The target is the bromodomain of the *Caenorhabditis elegans* protein BET-1.

Target sequence: RHTNKLDYIMTTVLKEAGKHKHVWPFQKPVDAVALCIPLYHERVARPMDLKTIENRLKSTYYTCAQECIDDIETVFQNCYTFNGKEDDVTIMAQNVHEVIKKSLEQA

Starting nanobody, numbered sequentially along the chain: QLQLVESGGGLVQAGGSMRLSCAASRNDHISSMGWHRQAPGKQRELVAKIFDDIITYADSVKGRFTISRDNTKNTVYLQMNSLKVEDTAVYYCAATIIYYRPEYWGQGTQVTVSS

Computed backbone of the complex, before any changes:
């Protein structure tokens, strides 16, 4: 399904976030094998990443904007759940998360 | 496996300069790189760390040492100026991979500052 808000998320929110220097940890699924973090999937029940969200938007997977927003929130909450407050990746997540929140408020 | 290879150590007179380099064998998922040192009989201590545009120095080296990073080569550099005898130590390169708690370490390179 397409809505004006879903189109805005795809064409503006995620596109602008993708330009951020700290976005790269969140642009692909976490590869727990390659990163040697076998506990990741025990602690993160619903993995999510921005590429998966982009693919869902392109395939009209979402029925409303809130479903997409919930997936976006999950990307960053997963990072906060798995990592420490002062970890490099947590700082990166906070910065990208804030950019996305501001973009969503401007819609 | 991430491997870190240091180079550039050796013997230098006090007041002199030296540049250390550390190359990472791969570039994926590294968030920060840095240098630690361990003098004889002392604990390993942070010298400098670079995370994007955020740089941290130990107080004892501020103004004398400069860390920089070339992300295209996965290489970190430590320019050491105005060297003192107390800078004598084994210098270790360290790198942090996102999500992975332990730091990766190089084998170390000896820096000896003679009076």
């Amino acid at each position: 399904r397409h809505t004006n808000k879903l189109d805005y998320i795809m064409t503006t929110v995620l596109k602008e976030a993708g330009k951020h220097k700290h976005v790269w940890p969140f642009q692909k699924p976490v590869d727990a094998v390659a990163l040697c973090i076998p506990l990741y999937h025990e602690r993160v029940a619903r993995p999510m990443d921005l590429k998966t969200i982009e693919n869902r938007l392109k395939s009209t997977y979402y029925t409303c904007a809130q479903e997409c927003i919930d997936d976006i929130e999950t990307v960053f909450q997963n990072c906060y759940t798995f990592n420490g407050k002062e970890d490099d990746v947590t700082i990166m997540a906070q910065n990208v998360h804030e950019v996305i929140k501001k973009s969503l408020e401007q819609a | 496996q991430l491997q870190l290879v240091e180079s550039g150590g050796g013997l230098v007179q006090a007041g002199g300069s030296m540049r250390l380099s550390c190359a990472a064998s791969r570039n994926d998922h590294i968030s920060s790189m840095g240098w630690h040192r361990q003098a004889p009989g002392k604990q390993r201590e942070l010298v400098a760390k670079i995370f994007d545009d955020i740089i941290t120095y130990a107080d004892s080296v501020k103004g004398r040492f400069t860390i920089s990073r070339d992300n295209t080569k996965n290489t970190v550099y430590l320019q050491m100026n105005s060297l003192k005898v107390e800078d004598t130590a084994v210098y270790y390169c360290a790198a942090t991979i996102i999500y992975y708690r332990p730091e990766y370490w190089g084998q170390g390179t000896q820096v000896t500052v003679s009076s």

Every structure and outcome here reflects how a prediction model sees the interface, and none is a laboratory measurement.

## Variant 1: position 98

The first mutation changes isoleucine 98 to phenylalanine in the binder's CDR3 loop, where Ile98 rests against Trp24, Pro25 and Val89 of the target. The variant is predicted to bind far worse. The model cannot place it reliably, which suggests that this hydrophobic patch has no room for a rigid aromatic ring. The starting design remains the parent sequence, the best so far and the basis for the next variant.

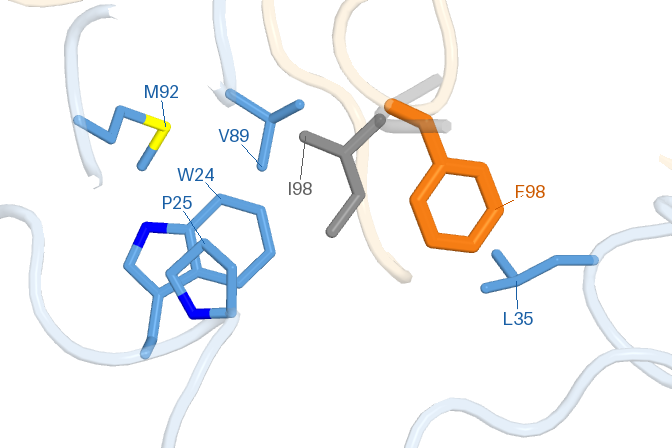
Isoleucine 98 (gray) to phenylalanine (orange), overlaid on the parent's pose, with target residues including Trp24, Pro25 and Val89 in blue. In every panel, a dashed line is a polar contact in that particular model; the discussion ignores those that don't recur across predictions.

## Variant 2: positions 51 and 97

This variant combines phenylalanine 51 to proline in CDR2 with isoleucine 97 to leucine in CDR3. Phe51 lies against the target's helical residues Asp88, Ile91 and Met92, while Ile97 has no consistent partner. Predicted affinity decreases sharply, and no convincing complex forms. Proline could both remove packing and distort the loop, but its effect cannot be separated from that of Leu97.

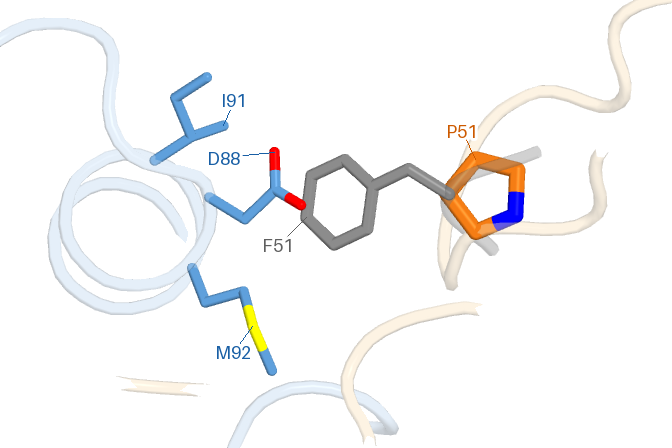
Phenylalanine 51 to proline, beside target Asp88, Ile91 and Met92.

## Variant 3: position 31

In CDR1, the mutation serine 31 to isoleucine replaces a small residue that nestles against the target's Asp88 and hydrogen-bonds to it. By the model, this nanobody is much less likely to bind, and its placement is uncertain. Isoleucine has no hydroxyl, so it probably crowds the carboxylate while offering it no polar partner.

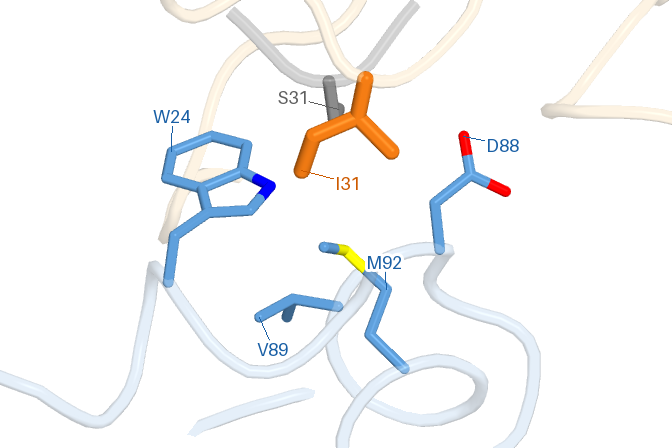
Serine 31 to isoleucine, with target Trp24, Asp88, Val89 and Met92.

## Variant 4: position 52

Changing aspartate 52 to tyrosine alters a CDR2 residue that forms a salt bridge with the target's Lys21 and a hydrogen bond with His22. The mutation is predicted to impair binding severely. With no dependable structure to inspect, the lost charge and the added bulk are both plausible causes.

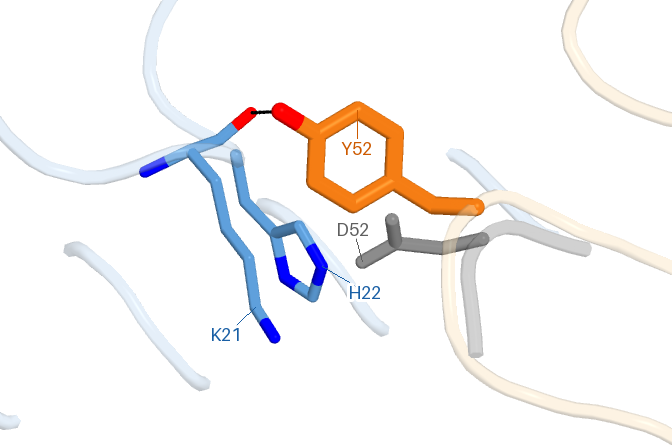
Aspartate 52 to tyrosine, near target Lys21 and His22.

## Variant 5: position 101

Here the mutation is arginine 101 to histidine in CDR3. Arg101 hydrogen-bonds to the backbone of the target's Phe82 and makes a salt bridge with Asp87. Predicted affinity increases, and His101 enters the parent sequence.

The histidine trades both contacts for a hydrogen bond to the target's Asn83. A compact ring may suit this spot better than a long, flexible chain. Salt bridges can be worth less than they appear, because both charges must give up some water to pair.

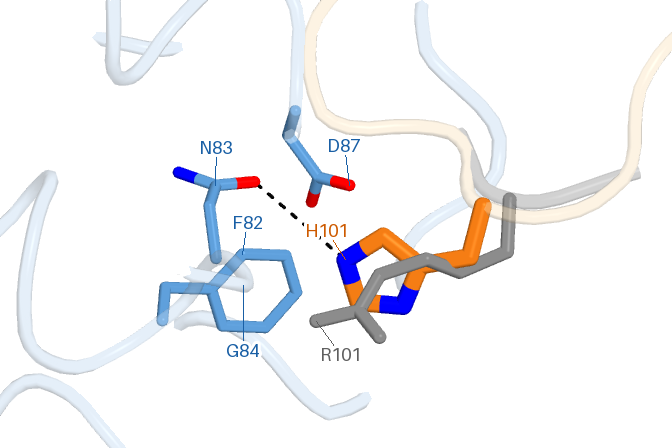
Arginine 101 to histidine, with target Phe82, Asn83 and Asp87.

## Variant 6: position 98

Mutating isoleucine 98 to leucine keeps the size of the side chain that meets the target's Trp24, Pro25 and Val89, but moves its branch point. The result is predicted to bind far worse, with no settled binding mode. Since the two residues are isomers, the site appears to select for shape as well as hydrophobicity.

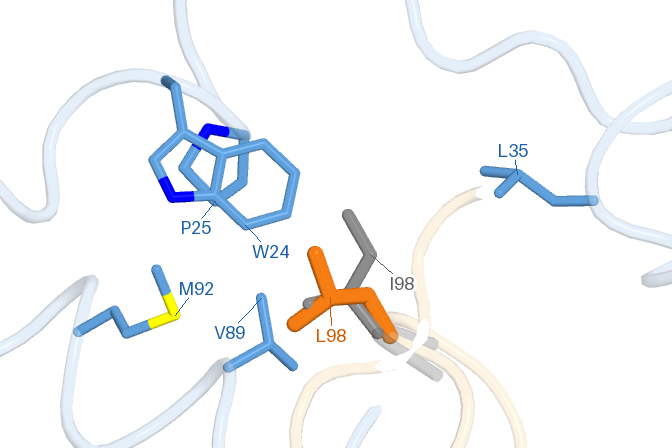
Isoleucine 98 to leucine, among target Trp24, Pro25 and Val89.

## Variant 7: position 97

This variant changes isoleucine 97 to phenylalanine. In the current parent sequence, Ile97 only grazes the target's Leu35. Binding becomes much less likely by the model, which finds no trustworthy arrangement. So faint a contact does not explain the loss, though the ring might disturb the shape of CDR3.

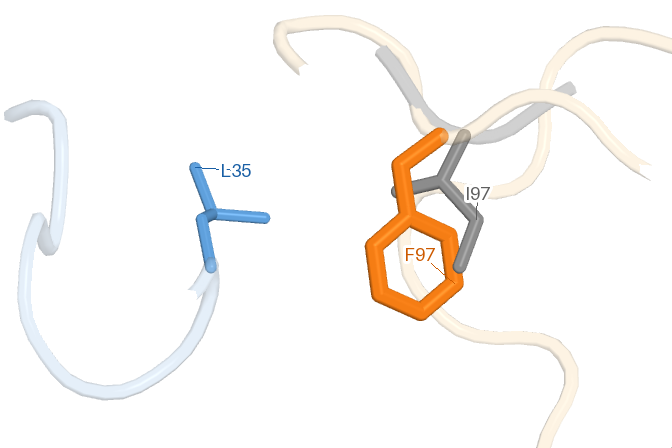
Isoleucine 97 to phenylalanine, next to target Leu35.

## Variant 8: position 99

The mutation tyrosine 99 to valine shortens a CDR3 side chain surrounded by the target's Val30, Leu35, Ile37, Phe82, Asn83 and Val89. Predicted affinity falls steeply, and the complex is poorly defined. Valine is probably too short to span this largely hydrophobic pocket.

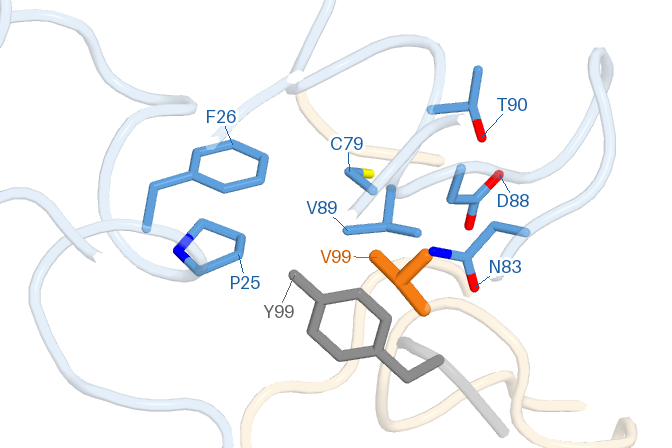
Tyrosine 99 to valine, overlaid on the parent's pose, with target Pro25, Phe26, Asn83 and Val89.

## Variant 9: position 31

With serine 31 to glutamate, an acidic side chain replaces the hydroxyl that bonds to the target's Asp88. This is predicted to impair binding greatly, leaving no reliable pose. Repulsion between carboxylates may contribute, but the shared lesson of glutamate and isoleucine seems to be that this position needs a small hydrogen-bond donor.

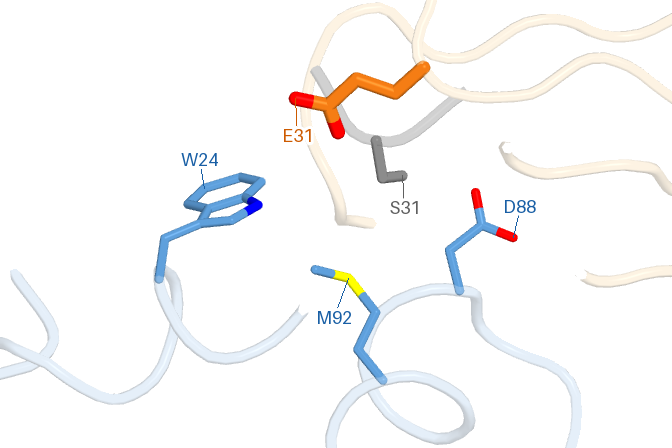
Serine 31 to glutamate, with target Trp24, Asp88 and Met92.

## Variant 10: position 99

Changing tyrosine 99 to proline takes the aromatic ring away from the target pocket lined by Leu35, Ile37 and Phe82. The model rates the variant far less likely to bind and cannot dock it convincingly. Proline presumably leaves the pocket unfilled, and it may also strain the loop's backbone.

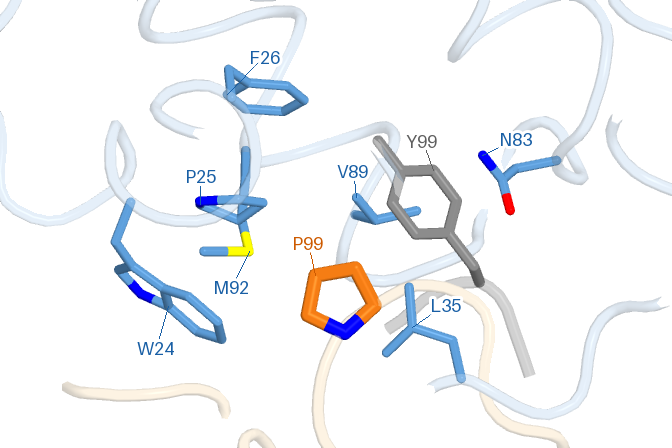
Tyrosine 99 to proline, with target Pro25, Leu35, Asn83 and Val89.

## Variant 11: position 99

The mutation tyrosine 99 to methionine offers the same target pocket a long, flexible, hydrophobic side chain. Predicted binding is far worse, and no clear new contacts can be read. Hydrophobic length alone is apparently no substitute for tyrosine's flat ring and hydroxyl.

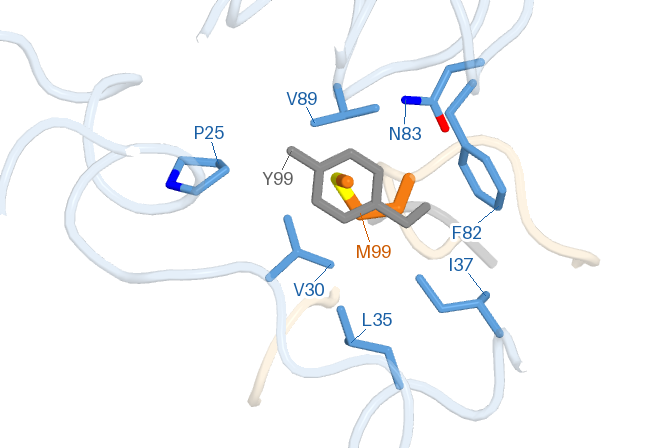
Tyrosine 99 to methionine, overlaid on the parent's pose, with target Val30, Leu35, Ile37 and Phe82.

## Variant 12: position 51

Mutating phenylalanine 51 to tyrosine adds a hydroxyl to the ring that leans on the target's Asp88, Ile91 and Met92. Predicted affinity drops heavily, and the nanobody's position becomes uncertain. The ring may already fit tightly against the helix, leaving the hydroxyl without space or a bonding partner.

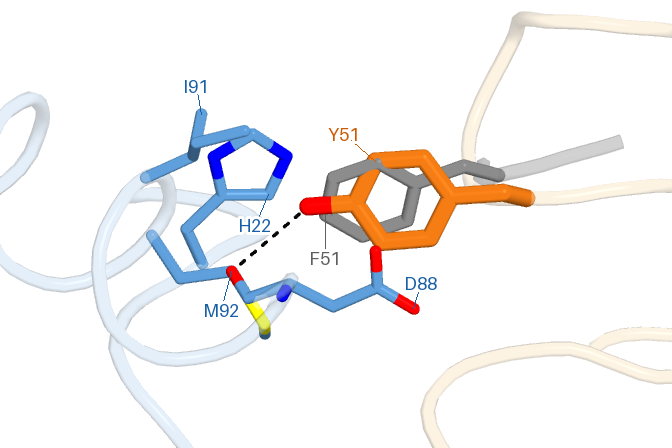
Phenylalanine 51 to tyrosine, with target His22, Asp88, Ile91 and Met92.

## Variant 13: position 96

In CDR3, threonine 96 to arginine lengthens a residue that only brushes the target's Asp88. The variant is predicted to bind better and becomes the parent sequence, carrying Arg96 alongside His101.

The arginine now lies against Asp88. Its reach probably adds packing, and its positive charge should suit the target's acidic pair, Asp87 and Asp88, although the model shows no salt bridge from it.

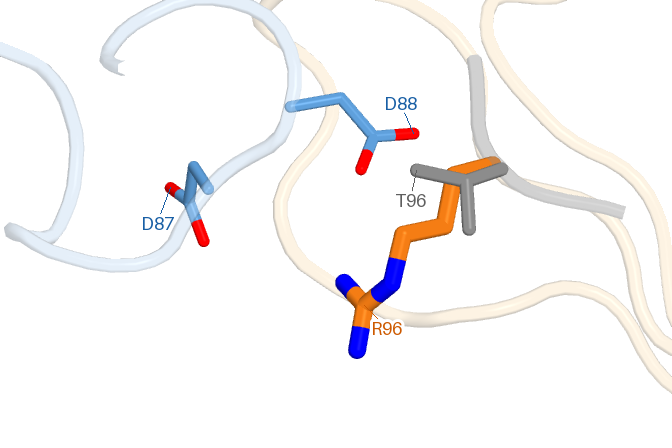
Threonine 96 to arginine, beside target Asp87 and Asp88.

## Variant 14: positions 52 and 101

This variant pairs aspartate 52 to serine with histidine 101 to arginine. In the parent sequence, Asp52 now hydrogen-bonds to the target's His22 without bridging to Lys21. His101 touches the target's Phe82 and bonds to its backbone and to Asn83. Predicted affinity decreases, so neither mutation is kept.

Ser52 retains the bond to His22 and sits against it, while Arg101 exchanges the histidine's contacts for a salt bridge with the target's Asp87. Variant 5 makes the arginine a likely cause, but serine may contribute too.

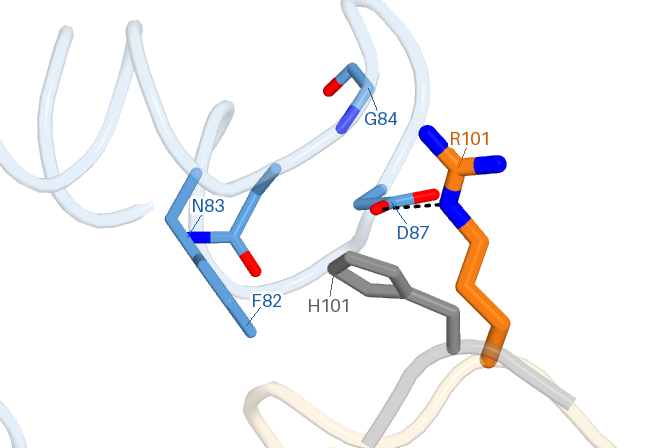
Histidine 101 to arginine, with target Phe82, Asn83 and Asp87.

## Variant 15: positions 30 and 52

Here isoleucine 30 to leucine in CDR1 accompanies aspartate 52 to glycine. Ile30 skims the target's Trp24, and Asp52 bonds to its His22. The pair is predicted to impair binding. Leu30 keeps the same marginal contact, whereas Gly52 has no lasting one. The missing hydrogen bond or a looser CDR2 could be responsible, though neither mutation is tested alone.

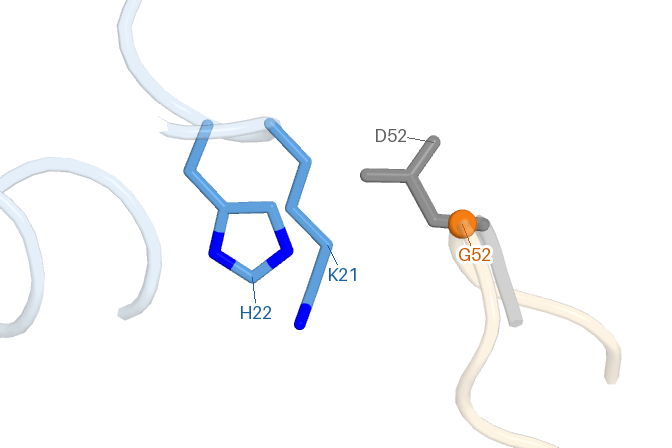
Aspartate 52 to glycine, near target Lys21 and His22.

## Variant 16: positions 29 and 99

The mutations are histidine 29 to glutamine in CDR1 and tyrosine 99 to leucine. His29 rests on the target's Leu35, which also lines the pocket around the binder's Tyr99. By the model, binding is far less likely, and no credible pose emerges. Losing the tyrosine would fit the other results at position 99, while the effect of Gln29 is unknown.

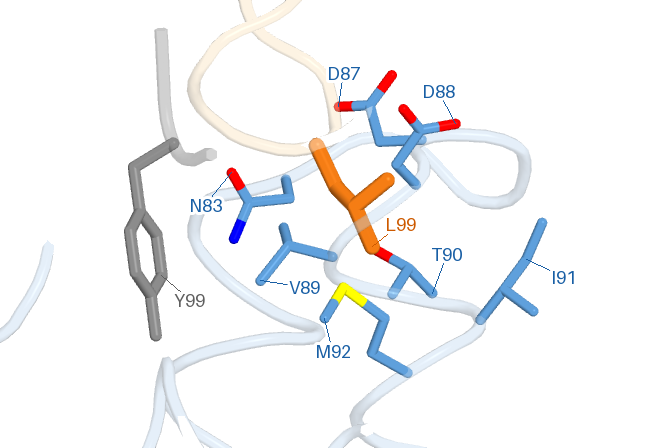
Tyrosine 99 to leucine, overlaid on the parent's pose, with target Asn83, Asp88 and Val89.

## Variant 17: position 100

Changing tyrosine 100 to alanine removes a CDR3 ring that lies against the target's Cys36. The variant is predicted to bind much worse. Ala100 scarcely reaches the target's Ile37, and the neighboring binder residue His101 loses its hydrogen bonds to the Phe82 backbone and Asn83. Tyr100 may therefore brace this stretch of CDR3 as well as making its own contact.

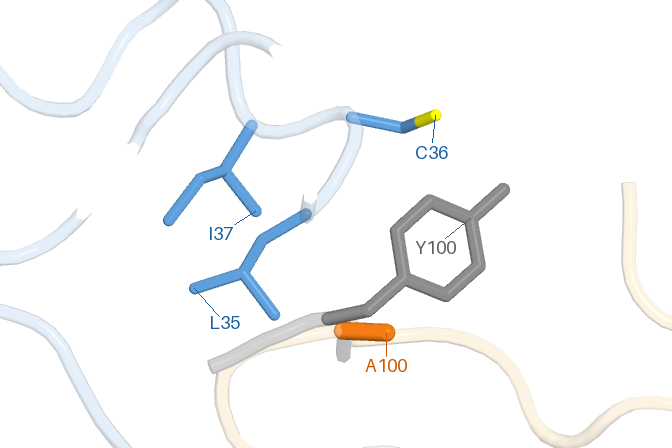
Tyrosine 100 to alanine, with target Leu35, Cys36 and Ile37.

## Variant 18: positions 29 and 51

This variant joins histidine 29 to tyrosine with phenylalanine 51 to leucine. His29 contacts the target's Leu35, and Phe51 its Asp88, Ile91 and Met92. Together the mutations are predicted to improve binding, and both enter the parent sequence.

Tyr29 covers the target's Ala34 as well as Leu35. Leu51 keeps Asp88 and Met92 but lets go of Ile91, and the binder's Ser32 gains a backbone hydrogen bond to Asp88. The larger ring at 29 may add useful packing, while the smaller residue at 51 may let CDR1 settle closer. The gain cannot be assigned to either mutation alone.

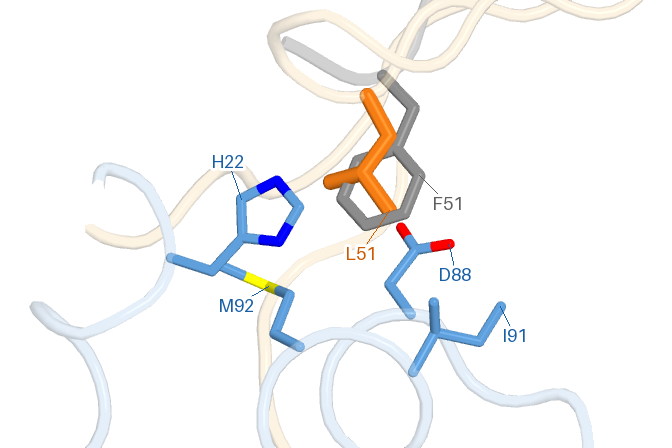
Phenylalanine 51 to leucine, with target His22, Asp88, Ile91 and Met92.

## Variant 19: positions 98 and 100

Two CDR3 side chains shrink, through isoleucine 98 to valine and tyrosine 100 to glycine. Ile98 meets the target's Trp24, Pro25 and Val89, and Tyr100 its Cys36. Predicted affinity decreases greatly, and the parent sequence stands.

Val98 no longer reaches Pro25, and Gly100 makes only glancing contact with the target's Asn83 and Asp87. The binder's His101 also loses its hold on Phe82 and Asn83. This echoes variant 17 and supports a bracing role for Tyr100, although reduced packing at 98 may add to the loss.

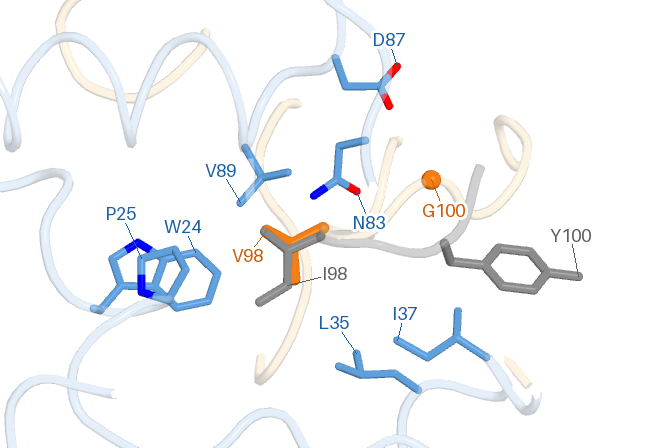
Isoleucine 98 to valine and tyrosine 100 to glycine, with target Trp24, Pro25, Asn83, Asp87 and Val89.

## What the predictions favor

The best design is variant 18, which differs from the start by Tyr29, Leu51, Arg96 and His101. It is predicted to bind far better than the starting nanobody, although the model is only moderately confident of its interface.

Final sequence: QLQLVESGGGLVQAGGSMRLSCAASRNDYISSMGWHRQAPGKQRELVAKILDDIITYADSVKGRFTISRDNTKNTVYLQMNSLKVEDTAVYYCAARIIYYHPEYWGQGTQVTVSS

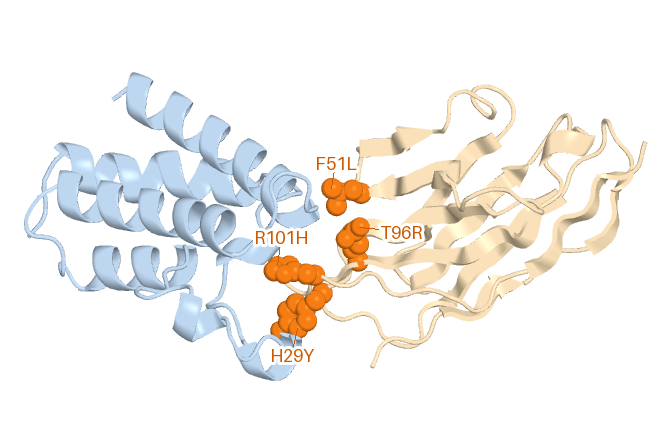
The whole final complex, with the target in pale blue, the binder in pale orange and the side chains that differ from the start as orange spheres.

The predictions favor a binder whose CDR3 closely matches the target's hydrophobic surfaces. That means isoleucine at 98 against Trp24, Pro25 and Val89, tyrosine at 99 in the pocket around Leu35, Ile37 and Phe82, and tyrosine at 100 against Cys36. Beside them, histidine is preferred to arginine at 101, where it meets the target's Phe82 and Asn83.

The target's Asp88 is the polar hub. The favored binder surrounds it with hydrogen bonds from Ser31 and Ser32, a salt bridge from Lys49 and packing from Arg96. Elsewhere, Tyr29 and Leu51 are favored as a pair, reaching the target's Leu35 and Met92 respectively. Aspartate is retained at 52 beside the target's His22, and the binder's Asp53, which is never varied, pairs with Lys21.

The predictions argue against reshaping Ile98, replacing either Tyr99 or Tyr100 with a smaller, nonaromatic residue, and putting a bulky or acidic side chain at 31. They also disfavor tyrosine at 51 or 52 and phenylalanine at 97. Even a shifted branch or one added hydroxyl can cost much of the predicted binding, so chemical similarity alone is a poor guide on this surface.